# Design review: a minibinder for a Neisseriaceae periplasmic protein

The target was a periplasmic protein from Neisseriaceae, possibly a single domain of it.

Target sequence: MLITIKFNLLLQAAALGGYLLFLGATYAQASPMTRLDDFHPNCDVRPLGLSYAQTNELRSIRKEYKKAIEKALRKDERVNKNRRRDIIKILSSDKFNADDARDYVENRYLSGMDFAVDELSIQHRFYKLLTPSQRQYWLNACLR

The starting design was an 85-residue minibinder with three helices.

Starting sequence: SEDEEEDRRDLKTLRFMLGYLRRGHRDDPFTPEDFGNAGGSFMKFASLMAADATPEVERRVESIIAQAADVAERFAAKVARQAAA

Predicted starting complex, target first:
């Protein structure tokens, strides 16, 4: 039962990771601006052998991650809500305003960029939690 | 307990991320890059949950990952068909 459960989780994570790697590789070839995730999608941290104190800290890290997700969703929703209005304003102006257009384009991508930074801050916090030997293992297993 | 309630909320977040993978952004279908990024974030959160999971939570995380793998399989098949066309 327990061994079967852990084996199934590993198999399902590996299957999902394989599809994500396939998608990234296929699309990166089609678009020069496409960037693959810096971390392997099938990264398993259980072999690190985290101490009780380290695992307690994971609950705080998960709370921080949830806050980052919620912030990103709120920002994305606000940009999407105003999208048509903002484009119509740019198109209907008497003269093209490059600053307004730049602001629109930047706002369109800012929530995703901010979220990527937040994810790195979470990965940094996780990394700092680890001992030197755990860090070496984690980088080898999980960082592309 | 507080831990059990927190795990329930974290499972809700993971299920929300699964729903995002299924539907994408409300008005726009995912590009392969968007799907890959969202899938990467899903896996990172799931991994943090699995690192400190009770057997019951682990089973639920496994089930959600299996559903995400199915979503990714269908999406990858769609991408492959588009590339062949």
């Amino acid at each position: 039962m327990l061994i079967t459960i852990k084996f199934n989780l590993l198999l399902q994570a590996a299957a999902l990771g394989g599809y994500l790697l396939f998608l990234g590789a296929t699309y990166a070839q089609a678009s020069p601006m496409t960037r693959l995730d810096d971390f392997h999608p099938n990264c398993d941290v259980r072999p690190l052998g985290l101490s009780y104190a380290q695992t307690n800290e994971l609950r705080s890290i998960r709370k921080e991650y949830k806050k980052a997700i919620e912030k990103a969703l709120r920002k994305d929703e606000r940009v999407n809500k105003n999208r048509r209005r903002d484009i119509i304003k740019i198109l209907s102006s008497d003269k093209f305003n490059a600053d307004d257009a730049r602001d629109y384009v930047e706002n369109r991508y800012l929530s995703g960029m901010d979220f990527a930074v937040d994810e790195l801050s979470i990965q940094h916090r996780f990394y700092k939690l680890l001992t030197p030997s755990q860090r070496q293992y984690w980088l080898n297993a999980c960082l592309r | 307990s507080e831990d059990e309630e927190e795990d329930r909320r974290d499972l809700k977040t993971l299920r929300f991320m699964l729903g995002y993978l299924r539907r994408g952004h409300r008005d726009d279908p995912f590009t392969p890059e968007d799907f890959g990024n969202a899938g990467g974030s899903f896996m990172k959160f799931a991994s943090l949950m699995a690192a400190d999971a009770t057997p019951e939570v682990e089973r639920r995380v496994e089930s959600i990952i299996a559903q995400a793998a199915d979503v990714a399989e269908r999406f990858a098949a769609k991408v492959a068909r588009q590339a062949a066309a």

The site was mostly helical. It included a hydrophobic stretch of the target, from Leu9 to Tyr27, and a helical face where Arg59, Arg62, Lys63 and Lys66 lay beside Tyr65, Ile69 and Leu73. All structures were computed rather than measured, so every effect on binding is a prediction. Each variant was compared with the parent sequence, the best design at that point.

## 1. Met17→Tyr

Met17→Tyr was evaluated for its effect on binding, and the prediction was strongly unfavorable. In binder helix 1, Met17 had rested against target Ile69, whereas the variant could not be placed reliably. A rigid ring may not have fitted where the flexible methionine did.

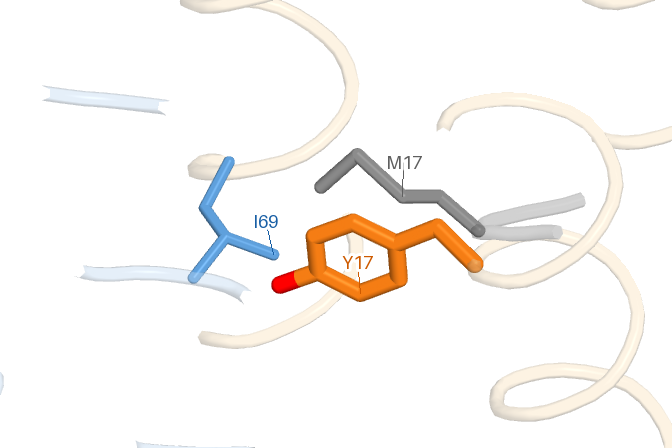
Met17→Tyr is shown near target Ile69, with the old side chain gray, the new one orange and the target residue blue. The close-ups each come from a single predicted structure, whose polar contacts are dashed; only those that persist from model to model count as bonds in the text.

## 2. Glu6→Met

The expectation from modeling was that Glu6→Met weakened binding. This helix 1 position exchanged a salt bridge to target Arg59 for packing against Arg59, Arg62 and Lys63. Binder Phe45 also lost target Lys66, and binder Leu48 lost its backbone hydrogen bond to target Arg62. Nonpolar contact apparently could not replace charge pairing on this basic patch.

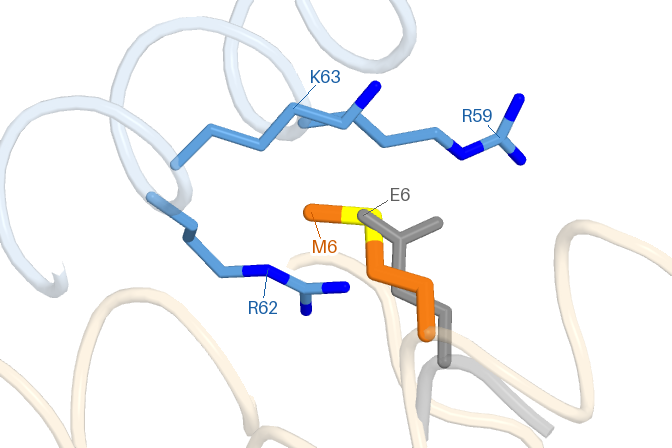
Glu6→Met is shown with target Arg59, Arg62 and Lys63.

## 3. Asp7→Val

For Asp7→Val, predicted affinity declined sharply. Asp7 had linked helix 1 to target Arg59 and Arg62 through salt bridges, which valine cannot form. That loss may explain why no dependable binding arrangement emerged.

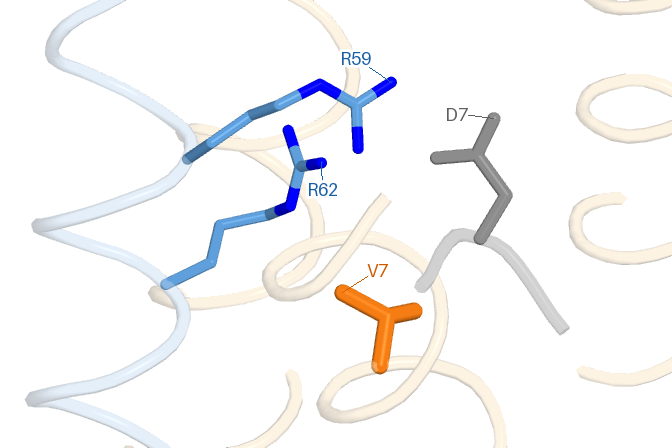
Asp7→Val is overlaid on the parent's pose beside target Arg59 and Arg62.

## 4. Phe45→Glu

Set against the parent sequence, Phe45→Glu was far inferior in modeled binding. The helix 2 phenylalanine had lain against target Arg62, Tyr65 and Lys66, while the variant's placement was uncertain. Despite the positive charges nearby, this position seemed to need a ring against the hydrocarbon parts of those side chains.

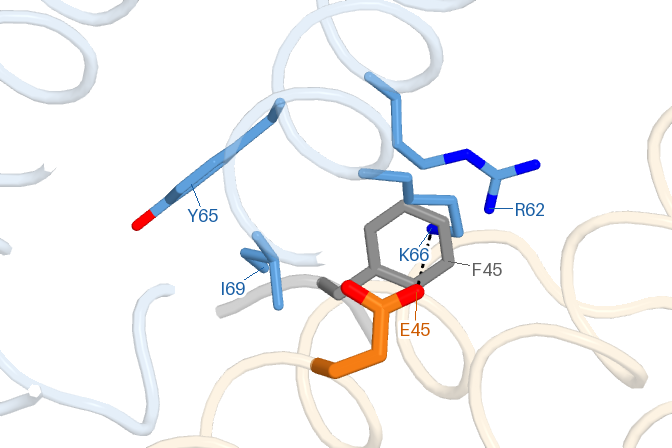
Phe45→Glu is shown among target Arg62, Tyr65, Lys66 and Ile69.

## 5. Ala50→Leu

The computed call on Ala50→Leu was favorable. In helix 2, alanine had only grazed target Leu9 and Arg46, whereas leucine packed against Leu9, probably burying more hydrophobic surface. Elsewhere, binder Glu6 reached target Lys63, and binder Asp52 replaced Asp7 as the salt-bridge partner of target Arg62. Helix 3 gave up packing against target Asn8 and Gln12. This variant became the parent sequence.

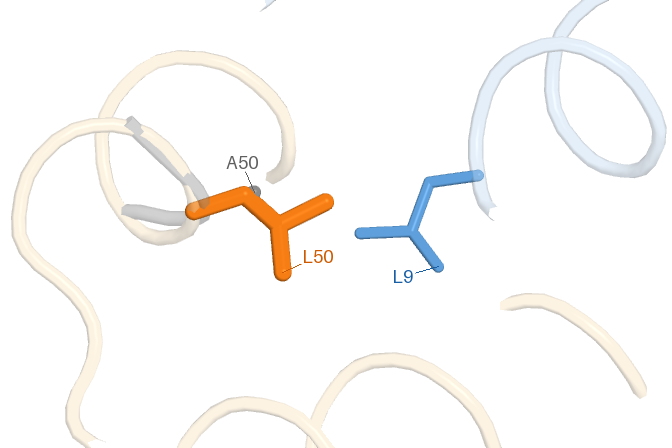
Ala50→Leu is shown beside target Leu9, with the old binder overlaid on the new pose.

## 6. Leu48→Met

Leu48→Met was expected to weaken binding. Methionine kept the helix 2 leucine's contacts with target Arg62 and Tyr65 and added Lys66, but the binder shifted. The branched, less flexible leucine may have fitted this surface more snugly.

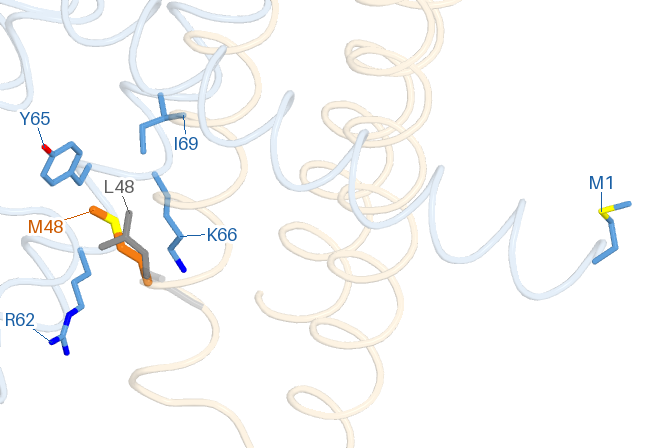
Leu48→Met is shown with target Arg62, Tyr65, Lys66 and Ile69.

## 7. Ala51→Gly/Phe75→Val

With Ala51→Gly/Phe75→Val, modeled affinity declined. Binder position 51 had no consistent target contact before or after, while valine in helix 3 lost the phenylalanine's packing against target Leu23. That loss or a loosening of helix 2 by glycine could have been responsible, but neither mutation was tested alone.

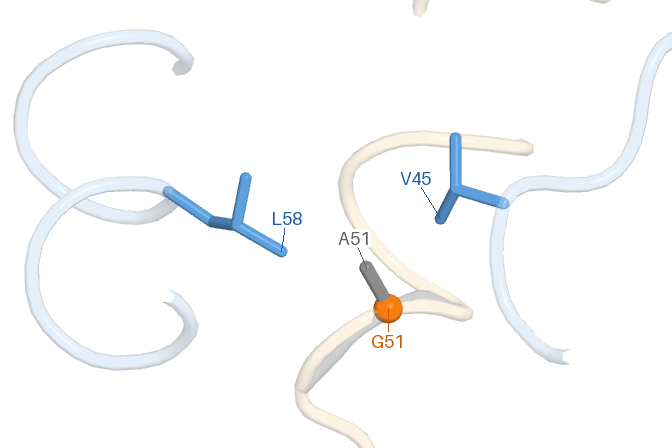
Ala51→Gly is shown with target Val45 and Leu58, the old binder overlaid on the new pose.

## 8. Phe42→Ser

Compared with the parent sequence, Phe42→Ser was predicted to bind far less well. Phe42 in helix 2 had leaned on target Leu16. Serine found no lasting partner and the binder adopted a different pose, suggesting that the large hydrophobic side chain had helped to seat it.

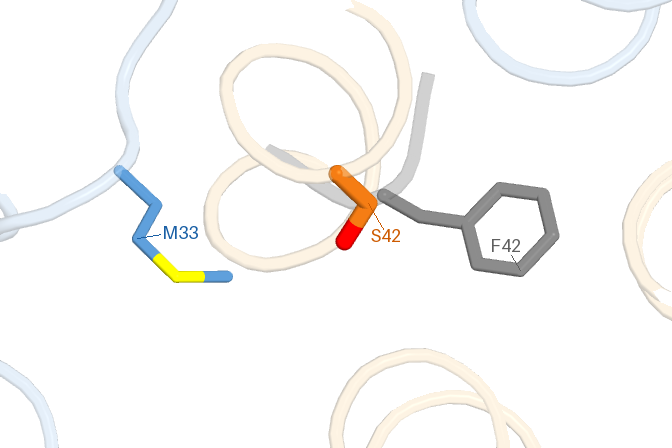
Phe42→Ser is shown near target Met33, with the old binder overlaid on the new pose.

## 9. Phe45→Gln

Phe45→Gln was assessed, and its predicted effect was strongly unfavorable. In the parent sequence, Phe45 lay against target Lys66, but glutamine gave no convincing complex. Because neutral glutamine fared badly, as glutamate had, the missing ring was a likelier cause than charge.

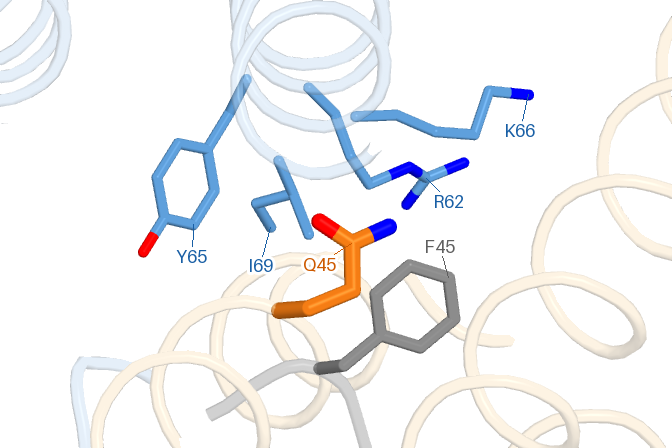
Phe45→Gln is shown among target Arg62, Tyr65, Lys66 and Ile69.

## 10. Leu50→Gln/Ala76→Leu

Modeling suggested that Leu50→Gln/Ala76→Leu greatly weakened binding. Glutamine gave up the packing against target Leu9 and merely brushed Leu10 as the binder moved. Position 76 in helix 3 made no regular contact either way. The result fitted a hydrophobic preference at position 50, although Leu76 may have contributed.

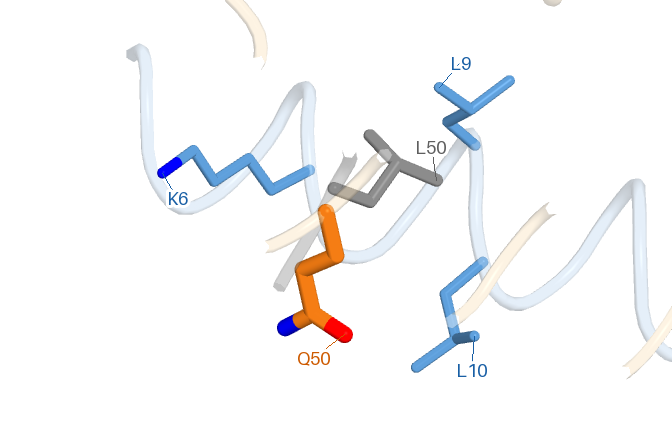
Leu50→Gln is shown with target Lys6, Leu9 and Leu10.

## 11. Glu6→Arg

For Glu6→Arg, computed affinity fell. Glutamate had formed a salt bridge with target Lys63, whereas arginine brought positive charge close to target Arg59 and Lys66. The pose shifted, and a new hydrogen bond from binder Thr13 to target Glu70 apparently did not compensate. Like the methionine variant, this pointed to a preference for an acid here.

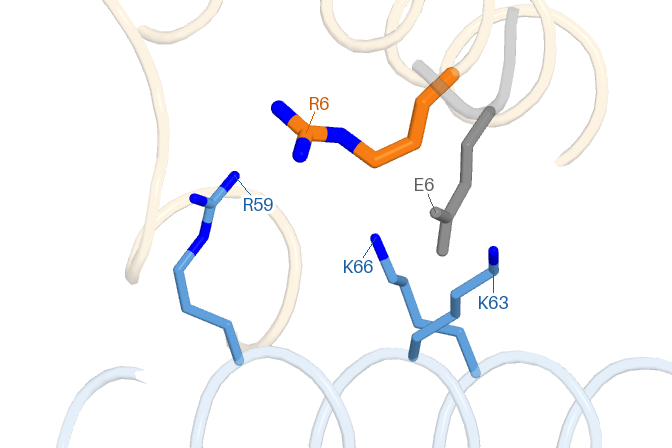
Glu6→Arg is shown with target Arg59, Lys63 and Lys66.

## 12. Pro32→Asp/Glu73→Pro

Against the parent sequence, Pro32→Asp/Glu73→Pro was far inferior in predicted binding. Pro32 in helix 2 had nestled against target Leu23 and Tyr27, but aspartate scarcely reached Tyr27. Binder Glu73 had no stable partner, and proline only skimmed target Leu21. As the binder shifted, target Arg62 paired with binder Asp7 instead of Asp52. Lost packing and a proline distorting helix 3 were both plausible causes.

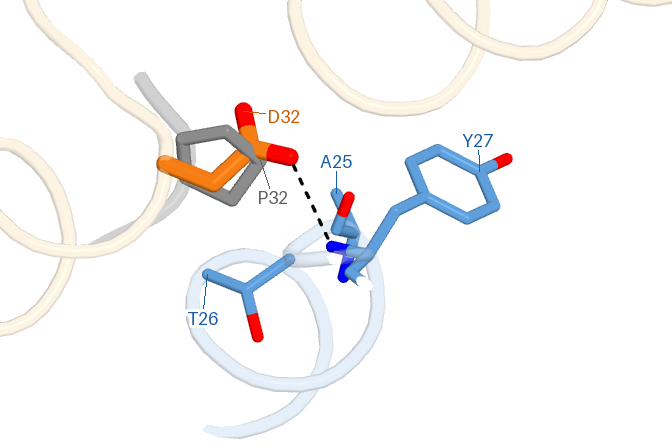
Pro32→Asp is shown with target Ala25, Thr26 and Tyr27, the old binder overlaid on the new pose.

## 13. Ala72→Tyr

Ala72→Tyr was evaluated, and the prediction was neutral. This helix 3 position moved from target Tyr19 to Leu21 as the pose adjusted, so the larger side chain seemed to trade one contact for another. The parent sequence was kept.

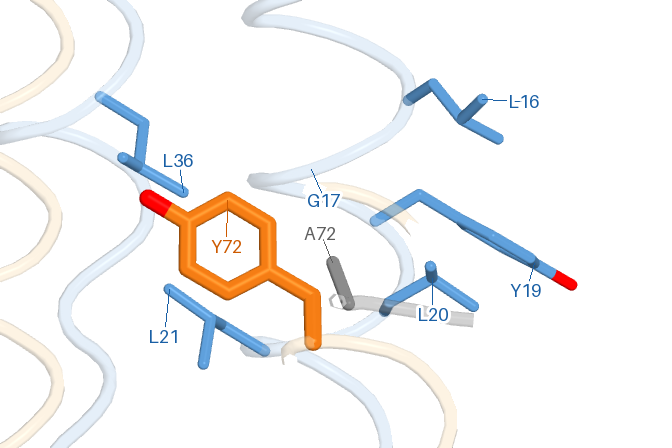
Ala72→Tyr is shown with target residues including Leu16, Tyr19, Leu20 and Leu21.

## 14. Glu58→Asp/Glu73→Asp

Glu58→Asp/Glu73→Asp was expected to weaken binding greatly. In helix 3, position 58 exchanged a glancing contact with target Lys6 for a salt bridge to Arg46, while position 73 remained unengaged. The binder shifted, and its Asp52 lost the salt bridge to target Arg62. The local contacts did not explain so large a decline, though aspartate favors helices less than glutamate does.

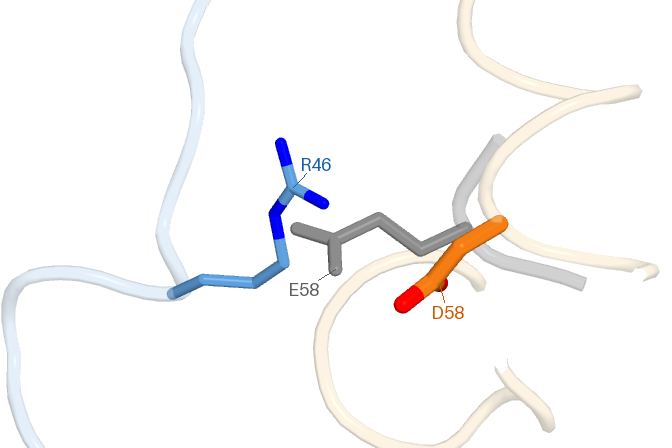
Glu58→Asp is shown beside target Arg46, with the old binder overlaid on the new pose.

## 15. Pro29→Ser/Ser41→Leu

For Pro29→Ser/Ser41→Leu, predicted affinity improved. Neither original residue had contacted the target consistently. Leu41 in helix 2 settled among target Ile69, Ala72, Leu73 and Phe115, while the binder's loop residue Ser29 just grazed target Arg83. In the shifted pose, binder Glu6 gained a salt bridge to target Lys66, and binder Lys44 moved from target Tyr65 to Phe115.

Filling that hydrophobic patch was a plausible explanation, but the mutations were not separated. Both were carried into the new parent sequence.

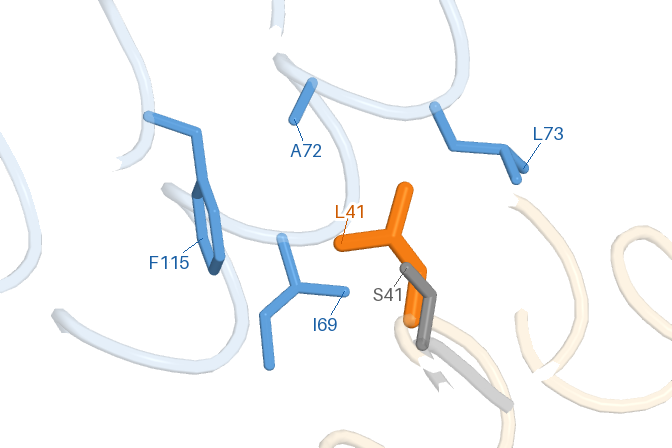
Ser41→Leu is shown among target Ile69, Ala72, Leu73 and Phe115.

## 16. Glu58→Asp

Set against the new parent sequence, Glu58→Asp was indistinguishable in modeled binding and was not kept. The pose moved, but neither side chain held a target contact. This cast suspicion on Glu73→Asp, or the combination, in variant 14, although the parent sequence had since changed.

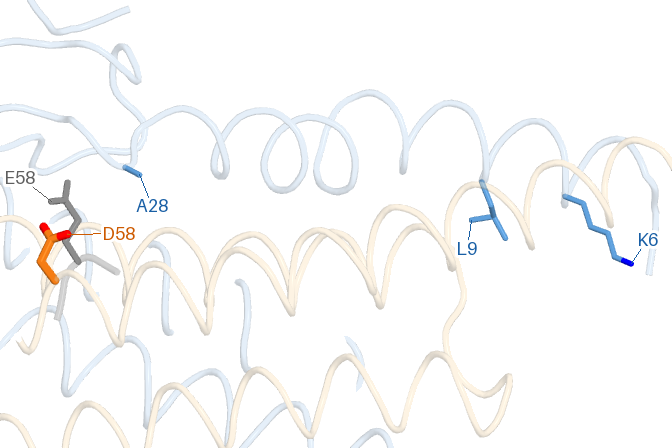
Glu58→Asp is shown with target Lys6, Leu9 and Ala28.

## 17. Asp10→Ser/Phe16→Ile

The computed call on Asp10→Ser/Phe16→Ile was neutral. In helix 1, serine replaced a salt bridge to target Lys66 with a hydrogen bond, and isoleucine lost the ring's packing against target Leu73, Arg74 and Glu77. The binder shifted, and its Glu6 lost the salt bridge to target Lys63. New contacts with target Glu70, a hydrogen bond from binder Thr13 and packing from Phe45, may have offset these losses. Neither mutation was retained.

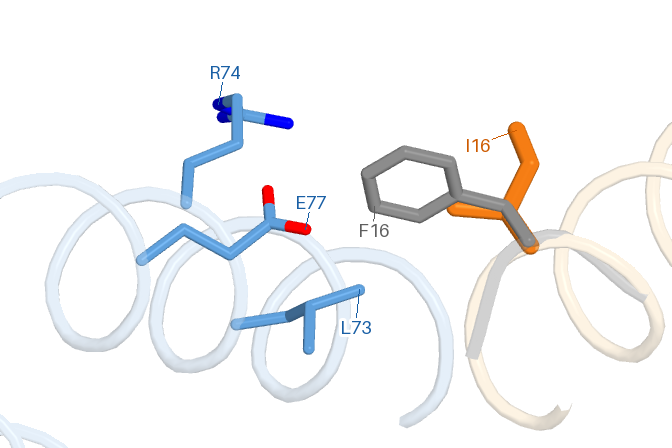
Phe16→Ile is shown with target Leu73, Arg74 and Glu77.

## 18. Phe45→Tyr

Phe45→Tyr was predicted to leave binding about unchanged. Tyrosine preserved the packing against target Lys66 and Ile69 and hydrogen-bonded to Glu70, but the shifted pose brought binder Asp10 near that same acid. Keeping the ring seemed to be what distinguished tyrosine from glutamate and glutamine here. The parent sequence stood.

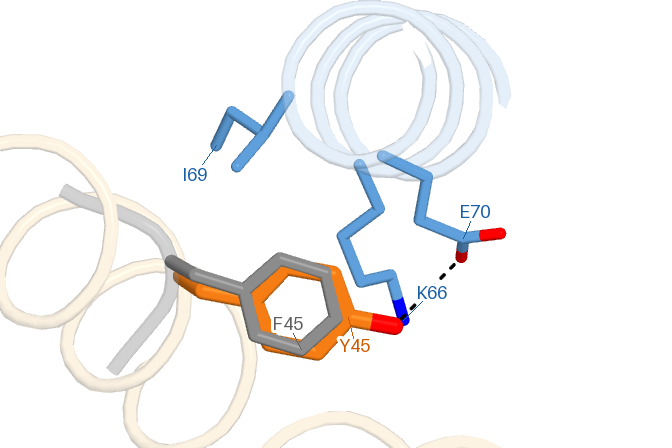
Phe45→Tyr is shown with target Lys66, Ile69 and Glu70.

## The best design and what the target favors

The best design was variant 15, carrying Pro29→Ser/Ser41→Leu/Ala50→Leu. Its predicted binding was far better than that of the starting design, and its interface was modeled with confidence.

Final sequence: SEDEEEDRRDLKTLRFMLGYLRRGHRDDSFTPEDFGNAGGLFMKFASLMLADATPEVERRVESIIAQAADVAERFAAKVARQAAA

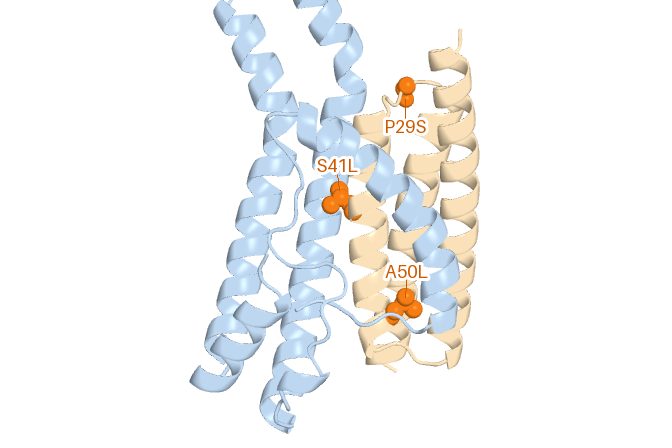
The final complex is shown with the target pale blue, the binder pale orange and the side chains that differ from the start as orange spheres.

The predictions favored a hydrophobic binder helix 2, with an aromatic ring at position 45, phenylalanine over serine at 42, leucine over methionine at 48, and Leu50 against target Leu9. Binder Leu41, favored together with Ser29, covered the patch around target Ile69 and Phe115.

They also favored acids facing the target's basic helix, notably binder Glu6 and, in the starting design, Asp7. In the final model, binder Glu6, Asp10 and Asp52 supplied the salt bridges to target Arg62, Lys63 and Lys66. The binder tolerated Asp58, Tyr72 and Ser10/Ile16 without gain.

The predictions argued against putting nonaromatic polar residues at the binder's hydrophobic anchors, positive charge at position 6 or tyrosine at 17. More tentatively, since the evidence came from paired mutations, they disfavored introducing glycine at 51 and proline or aspartate at 73, all poor helix formers.